Mutating a minibinder against a secreted Streptomyces protein

The target, a secreted Streptomyces protein or possibly one domain of it: MNRPVLALATTIALASALHIAQRRQQHRQSLELAVHQAHGRMLEVATTHPDLDPIWVRNHPDHVKDDESGPLLMCQWWLEFWRTGLNLRVFTPAILRQNARNFMQDPTALKAWALTRHGRALQSRGRWDRLHVALLDAAFEEAGGPSQYPELELAPASAL

The starting design, an 86-residue minibinder: SIVAKKNKELSEKAKDYMIPFLKTLAKPDFDGDALLAKIDSQEKETMAELKEVKANPELKNSGLFFEQNFTALFAIERKMLAIKTS

Predicted complex (target, then binder):
């Protein structure tokens, strides 16, 4: 196991321990930042080791081609960034709505949302996660996303 | 297109800032003052660039989009740094 993987594992362990201690003190911010940090390190691994498949590529082998995985992973980073920023109140709902509308103008971003929206809805926790999904869904529908990916609308993309 | 190319460039810039920040934050002996100074420098450079992007009518919406998102990125980085050094 190389040094970047060891550094990630150490950081995750520290973040988990900090979460437990601070949960009793109601420090939601530390958990969200630790999750965001872990996601950023997954993006780092994917960009420095192009032979590694992102987890979402393995979950959707029929819908994602090899040359799409990098661009789609970048879109997933933006989606997690906005979810984290909304939970930390770094974004207002109005700013997120505008970001979502601009995001959905990119065909790669539209596909990234189509692939993951049902899974994100099932995994949402609390008010801010639900608002994140609702604002992204509204922009997706406005951009014609459901009609462009009808096969993804009938089967949950992240089921299992 | 000029918009698609600029959007890709700015998205890569956000990645190129975040990944080294996370690498530095993971080190047990990182210099917090140096990292904060780097965030300040990157924000100044980025906001100056985005001022020029917004001044181009073809890129105004891209400039506004990325200005809001880079502001949030630097705010999140400062929050992460503050937690790690507290």

The site is a helical surface rich in aromatic side chains. Binder helices 1 and 3 lie across the target's Trp77, Trp78, Phe81 and Trp82, with polar partners such as Glu44 and Asn99 to either side. Every structure and binding effect here is computed, a model's judgment of the interface rather than a measurement. Each step mutates the binder and compares it with the reference, the best design so far.

Step 1. Problem: What does p.Lys15Ile/p.Asn69Met, one mutation in each contacting helix, do? Solution: Computed binding goes down. In the reference, Lys15 lies against the target's Leu43 and Met74, while Asn69 touches Trp78 and Phe81 and hydrogen-bonds to Trp82 and Asn99. The variant has no reliable pose. Methionine is a poor substitute for an amide's hydrogen bonds, but either mutation could be responsible.

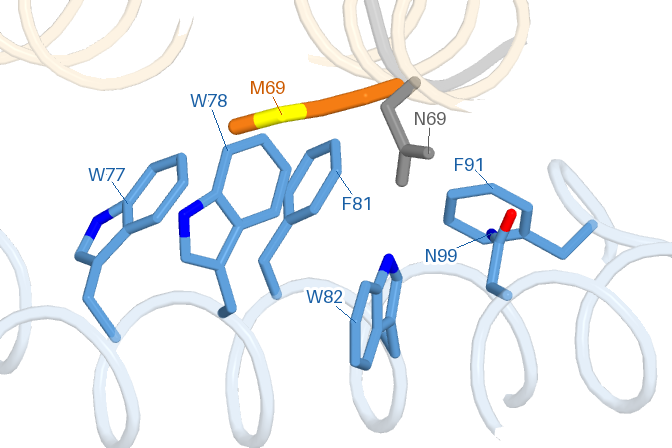
p.Asn69Met overlaid on the reference pose near Trp78, Trp82 and Asn99, with the old side chain gray, the new one orange and target residues blue. These views use one predicted model apiece and draw its polar contacts as dashes; only those that persist from model to model count as bonds in the text.

Step 2. Problem: How does p.Asn69Asp fare in helix 3? Solution: It underperforms in silico, and its placement is uncertain. Aspartate keeps asparagine's shape but cannot donate a hydrogen bond, and it brings a negative charge. Both probably sit badly beside the target's Trp78, Trp82 and Asn99.

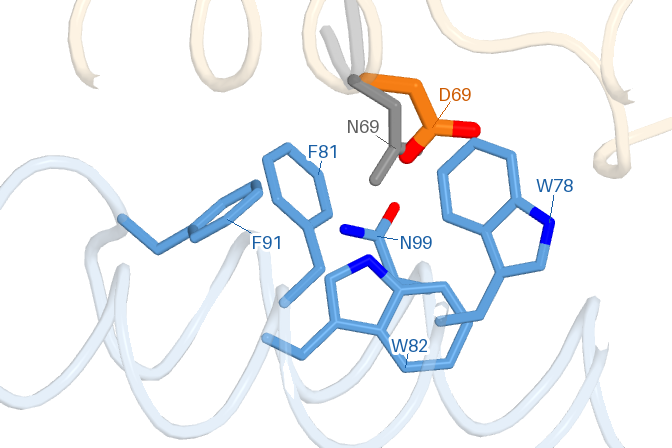
p.Asn69Asp overlaid on the reference pose among the target's Trp78, Trp82 and Asn99.

Step 3. Problem: What happens with p.Lys23Ala/p.Ala26Lys in helix 1? Solution: Computed binding is essentially unchanged. Ala23 gives up the salt bridge to the target's Glu44, and Lys26 puts a like charge near Arg41, which alanine only grazed. Elsewhere, binder Ile76 gains Val90 and Asn69 loses Phe81. The salt bridge looks dispensable, and the starting design remains the reference.

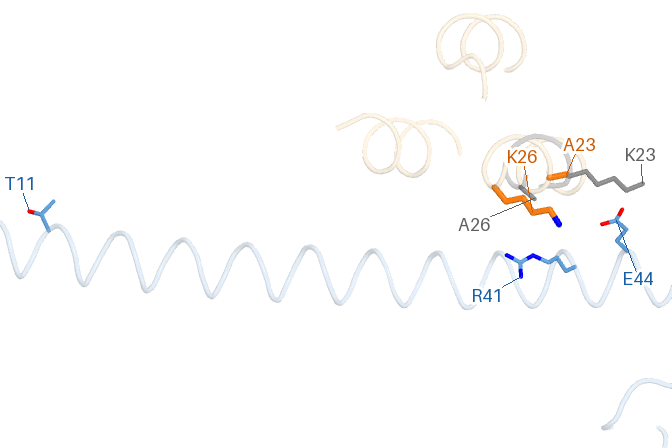
p.Lys23Ala/p.Ala26Lys beside the target's Arg41 and Glu44.

Step 4. Problem: What is the effect of p.Lys15Asn in helix 1? Solution: The variant ranks lower for predicted binding, without a dependable pose. Lysine's long hydrocarbon stem rests on the target's Leu43 and Met74. Asparagine, like the isoleucine of step 1, is shorter and may not reach that patch.

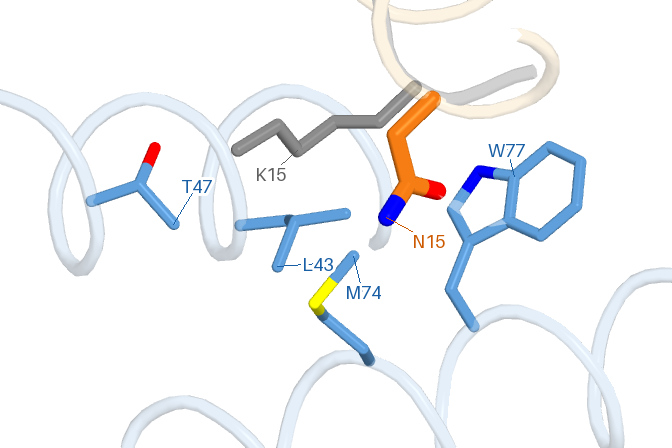
p.Lys15Asn near the target's Leu43, Met74 and Trp77.

Step 5. Problem: How does p.Ser11Ala in helix 1 compare? Solution: It is inferior by the score, and the model cannot settle on a binding mode. Ser11 sits against the target's Trp78. Alanine removes only the hydroxyl, which suggests that this small polar group matters beside the indole ring.

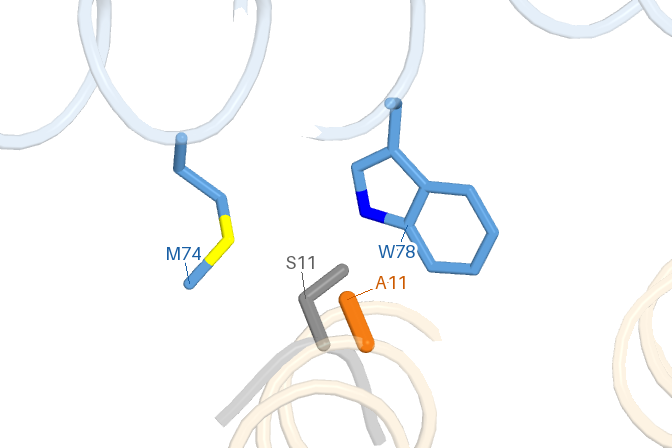
p.Ser11Ala next to the target's Met74 and Trp78.

Step 6. Problem: What comes of p.Met18Phe/p.Leu73Ala, spanning helices 1 and 3? Solution: Predicted binding goes down, leaving no trustworthy pose. Met18 contacts the target's His36 and Trp77, and Leu73 covers Phe81. A rigid ring might crowd the first spot and alanine might leave a gap at the second, but the effects cannot be separated.

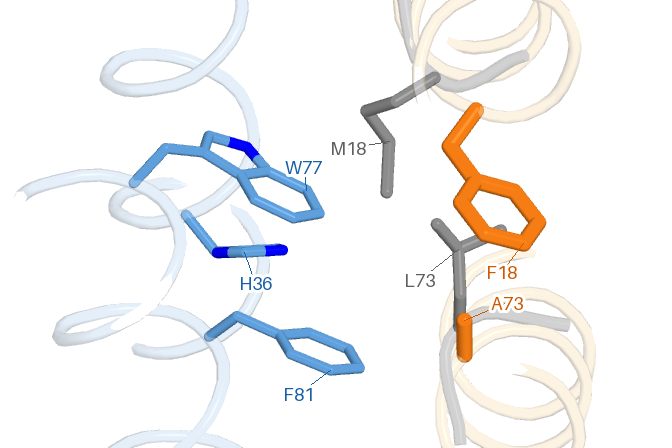
p.Met18Phe/p.Leu73Ala with the target's His36, Trp77 and Phe81.

Step 7. Problem: Where does p.Lys8Leu/p.Phe65Trp, again in helices 1 and 3, leave the design? Solution: It outperforms the reference in silico by a wide margin. Position 8 has no steady target contact before or after. Phe65 touches the target's Trp82, Asn99 and Asn102; Trp65 keeps Trp82 and Asn102, adds Trp78 and hydrogen-bonds to Asn99. Its larger ring and NH group plausibly suit this mixed aromatic and polar patch. The pose also shifts: binder Glu12 gains Met74, Lys15 gains Trp77 and Met18 gains Met42, while Ile19 leaves Glu44 and Leu22 leaves Gln37 and Gly40. Both mutations carry forward as the new reference.

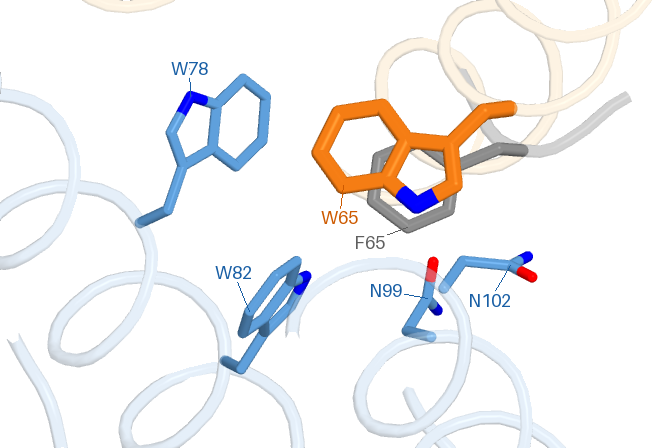
p.Phe65Trp among the target's Trp78, Trp82, Asn99 and Asn102.

Step 8. Problem: How does this reference respond to p.Met18Leu/p.Leu73Phe? Solution: Computed binding falls sharply, and the docking becomes uncertain. Met18 now fits against the target's Met42, Trp77 and Phe81, with Leu73 also on Phe81. Branching at one position or bulk at the other could disturb this shared packing.

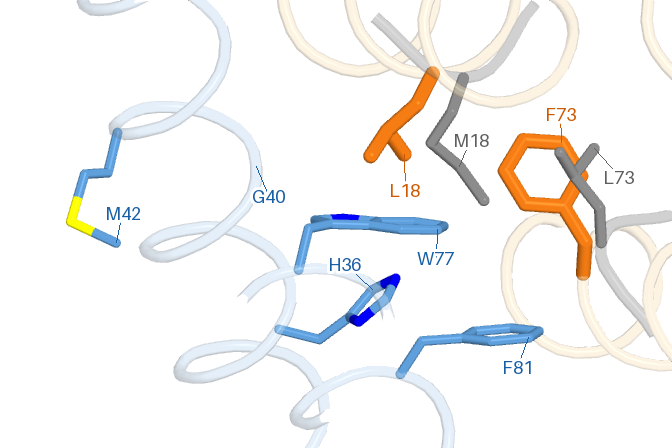
p.Met18Leu/p.Leu73Phe near the target's Met42, Trp77 and Phe81.

Step 9. Problem: What does p.Lys79Arg do in helix 3? Solution: It ranks far lower in predicted binding, with no convincing pose. Lys79 leans on the target's Leu88 and hydrogen-bonds to its backbone. Arginine keeps the charge, so its broad, flat tip may simply fit less well than lysine's compact amine.

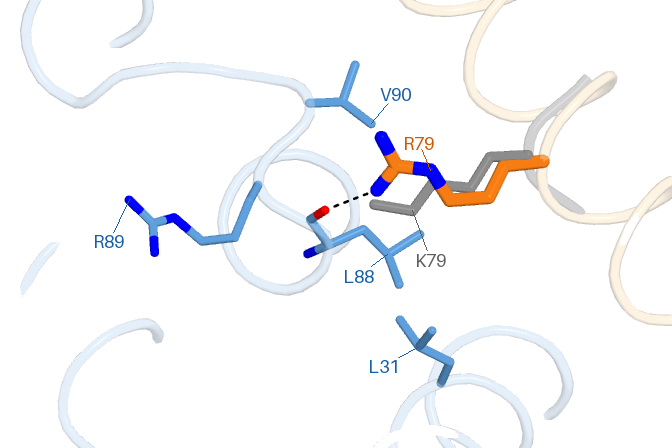
p.Lys79Arg beside the target's Leu88, Arg89 and Val90.

Step 10. Problem: And p.Ser11Thr in helix 1? Solution: By the score, it is far inferior. Like serine in this reference, threonine touches the target's Met74 and Trp78 and hydrogen-bonds to Trp78. Yet the pose moves. Binder Asn69 gains Phe81, but Ala14 loses Trp78, Met18 loses Met42, and Leu22 loses its backbone hydrogen bond to His39. The extra methyl may push helix 1 out of place. Together with step 5, this suggests a need for both a hydroxyl and small size.

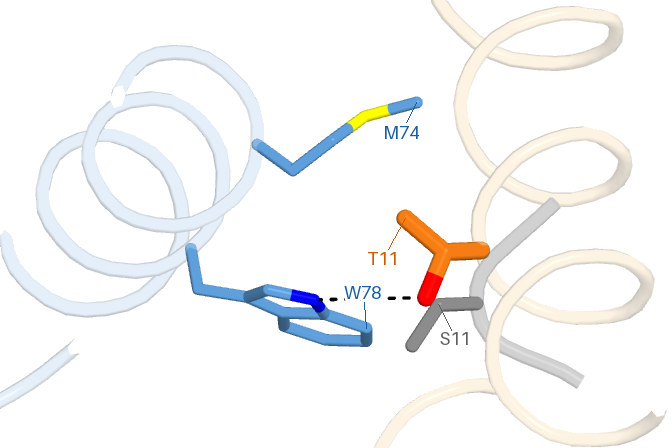
p.Ser11Thr against the target's Met74 and Trp78.

Step 11. Problem: How does p.Ala14Lys/p.Leu22Ile in helix 1 perform? Solution: It underperforms heavily in silico, and no firm pose emerges. Ala14 nestles against the target's Trp77 and Trp78, probably leaving little room for lysine. Leu22 contacts His39 and Met42, where isoleucine's branch near the backbone could alter the fit. Neither mutation can be singled out.

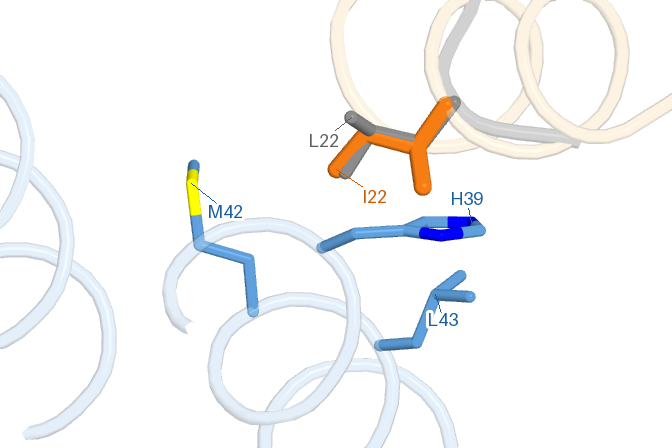
p.Leu22Ile overlaid on the reference pose by the target's His39, Met42 and Leu43.

Step 12. Problem: What does p.Leu73Phe do on its own? Solution: Computed binding goes down steeply. The ring keeps leucine's contact with the target's Phe81 and adds Trp77, but the binder shifts. Its Lys15, Ile19 and Leu22 return to Leu43, Glu44 and Gly40, while the Met74, Trp77 and Met42 contacts gained in step 7 disappear. Added bulk seems to displace helix 1, and could be enough to explain step 8.

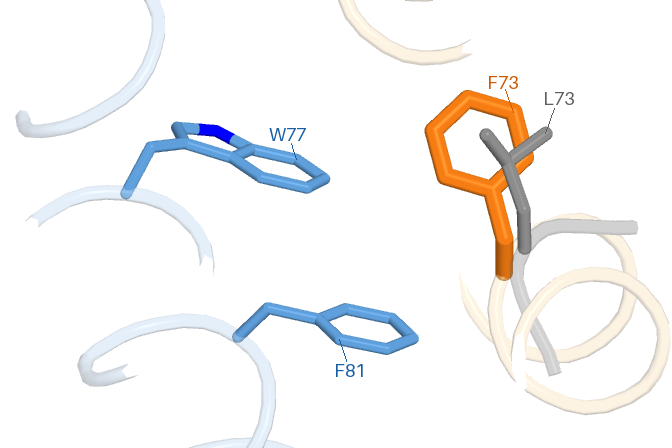
p.Leu73Phe with the target's Trp77 and Phe81.

Step 13. Problem: What follows from p.Leu22His in helix 1? Solution: The variant ranks much lower for predicted binding and cannot be placed with confidence. Leu22 lies against the target's His39 and Met42, and its backbone hydrogen-bonds to His39. A flat, polar ring may match that surface poorly. Isoleucine is also absent from the reference after step 11, so shape could matter alongside hydrophobicity.

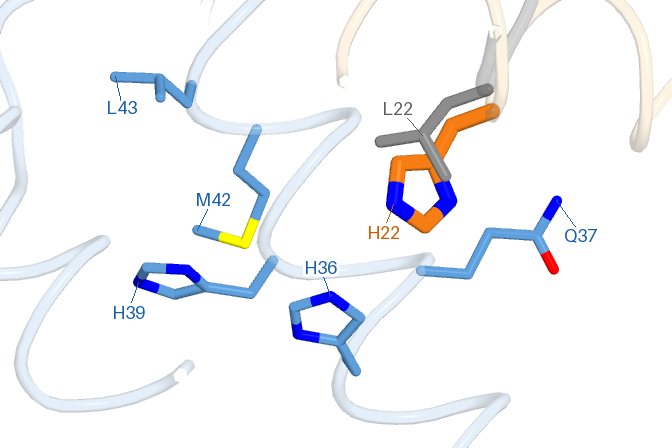
p.Leu22His near the target's His39, Met42 and Leu43.

Step 14. Problem: How about p.Phe66Leu/p.Ala75Met in helix 3? Solution: The pair is markedly inferior by the score, with an unresolved pose. Phe66 rests on the target's Trp78, and Ala75 just brushes Val90. Losing an aromatic partner, crowding the Val90 loop, or both could explain the drop.

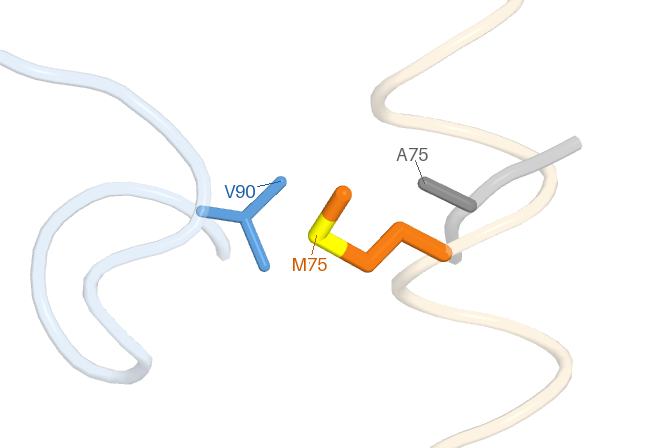
p.Ala75Met next to the target's Val90.

Step 15. Problem: What happens on reverting with p.Trp65Phe? Solution: Computed binding drops a long way, and the pose becomes unreliable. Phenylalanine offers less surface to the target's Trp78, Trp82 and Asn102 and cannot hydrogen-bond to Asn99. Since Leu8 is still present, the gain in step 7 depends on Trp65. Whether Leu8 contributes alongside it is untested.

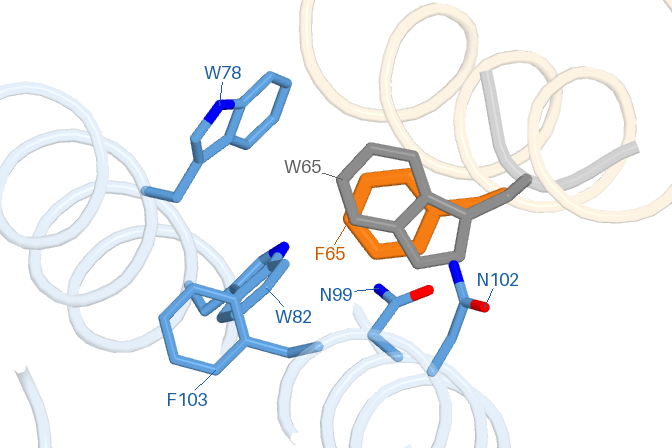
p.Trp65Phe among the target's Trp78, Trp82, Asn99 and Asn102.

Step 16. Problem: What does p.Glu12Leu/p.Asn69Phe yield? Solution: It underperforms badly in silico, with no clear binding mode. Glu12 touches the target's Met74, while Asn69 touches Trp78 and hydrogen-bonds to Trp82 and Asn99. Phenylalanine cannot make those bonds, a plausible cost, though Leu12 may share responsibility.

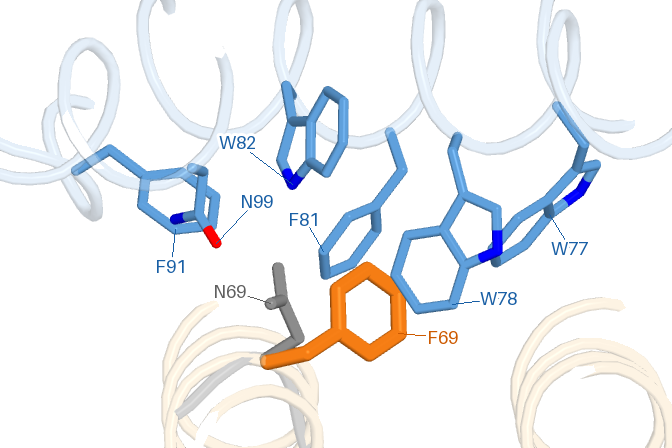
p.Asn69Phe overlaid on the reference pose near the target's Trp78, Trp82 and Asn99.

Step 17. Problem: How does p.Asn69Gln in helix 3 compare? Solution: Computed binding goes up. Glutamine keeps the contact with the target's Trp78 and both hydrogen bonds, to Trp82 and Asn99. Unlike methionine, aspartate or phenylalanine, it retains a neutral amide, perhaps better positioned by the extra carbon. Elsewhere, binder Ser86 gains a hydrogen bond to Arg28 and Trp65 loses its bond to Asn99. The contacts do not fully explain the gain. Gln69 carries forward.

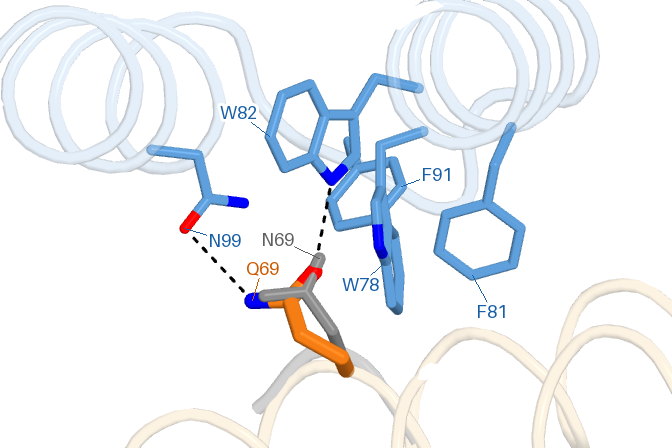
p.Asn69Gln with the target's Trp78, Trp82 and Asn99.

The best design overall is p.Lys8Leu/p.Phe65Trp/p.Asn69Gln, which has a confidently modelled interface and ranks far above the start in predicted binding.

Its sequence: SIVAKKNLELSEKAKDYMIPFLKTLAKPDFDGDALLAKIDSQEKETMAELKEVKANPELKNSGLWFEQQFTALFAIERKMLAIKTS

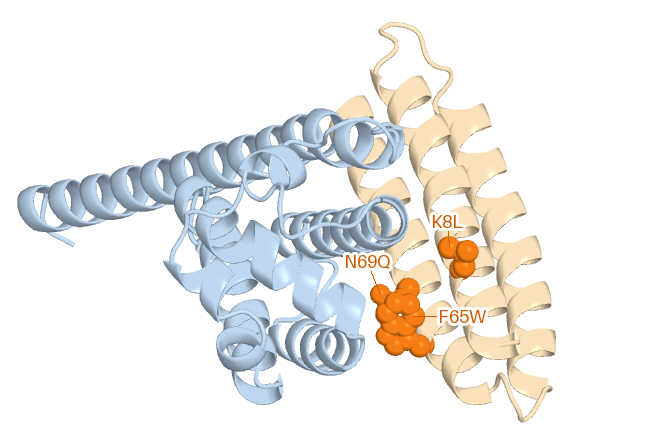
The final complex, with the target pale blue, the binder pale orange and side chains that differ from the start as orange spheres.

What does this target want from a binder? The predictions favor close packing around its Trp77, Trp78, Phe81 and Trp82. In helix 3, they favor tryptophan at 65 against Trp78 and Trp82, and a neutral amide at 69, preferably glutamine, bonding to Trp82 and Asn99. Leu73 covers Phe81, and Lys79 reaches the backbone of Leu88. In helix 1, they favor a small hydroxyl at 11 beside Trp78, a long side chain at 15 across Met74 and Trp77, and leucine at 22 against His39.

The binder's Ala14, Met18 and Phe66 also line the aromatic cluster and seem worth keeping, though they are only mutated in pairs. Its Ile76, Met80 and Ile83 extend the modelled hydrophobic contact toward the target's Val90, Leu88 and Val35, but are untested.

The predictions disfavor a negative charge at 69, extra bulk at 11 or 73, histidine at 22 and arginine at 79. Even conservative swaps can be costly here, and a new contact can come at the expense of the fit along a whole helix.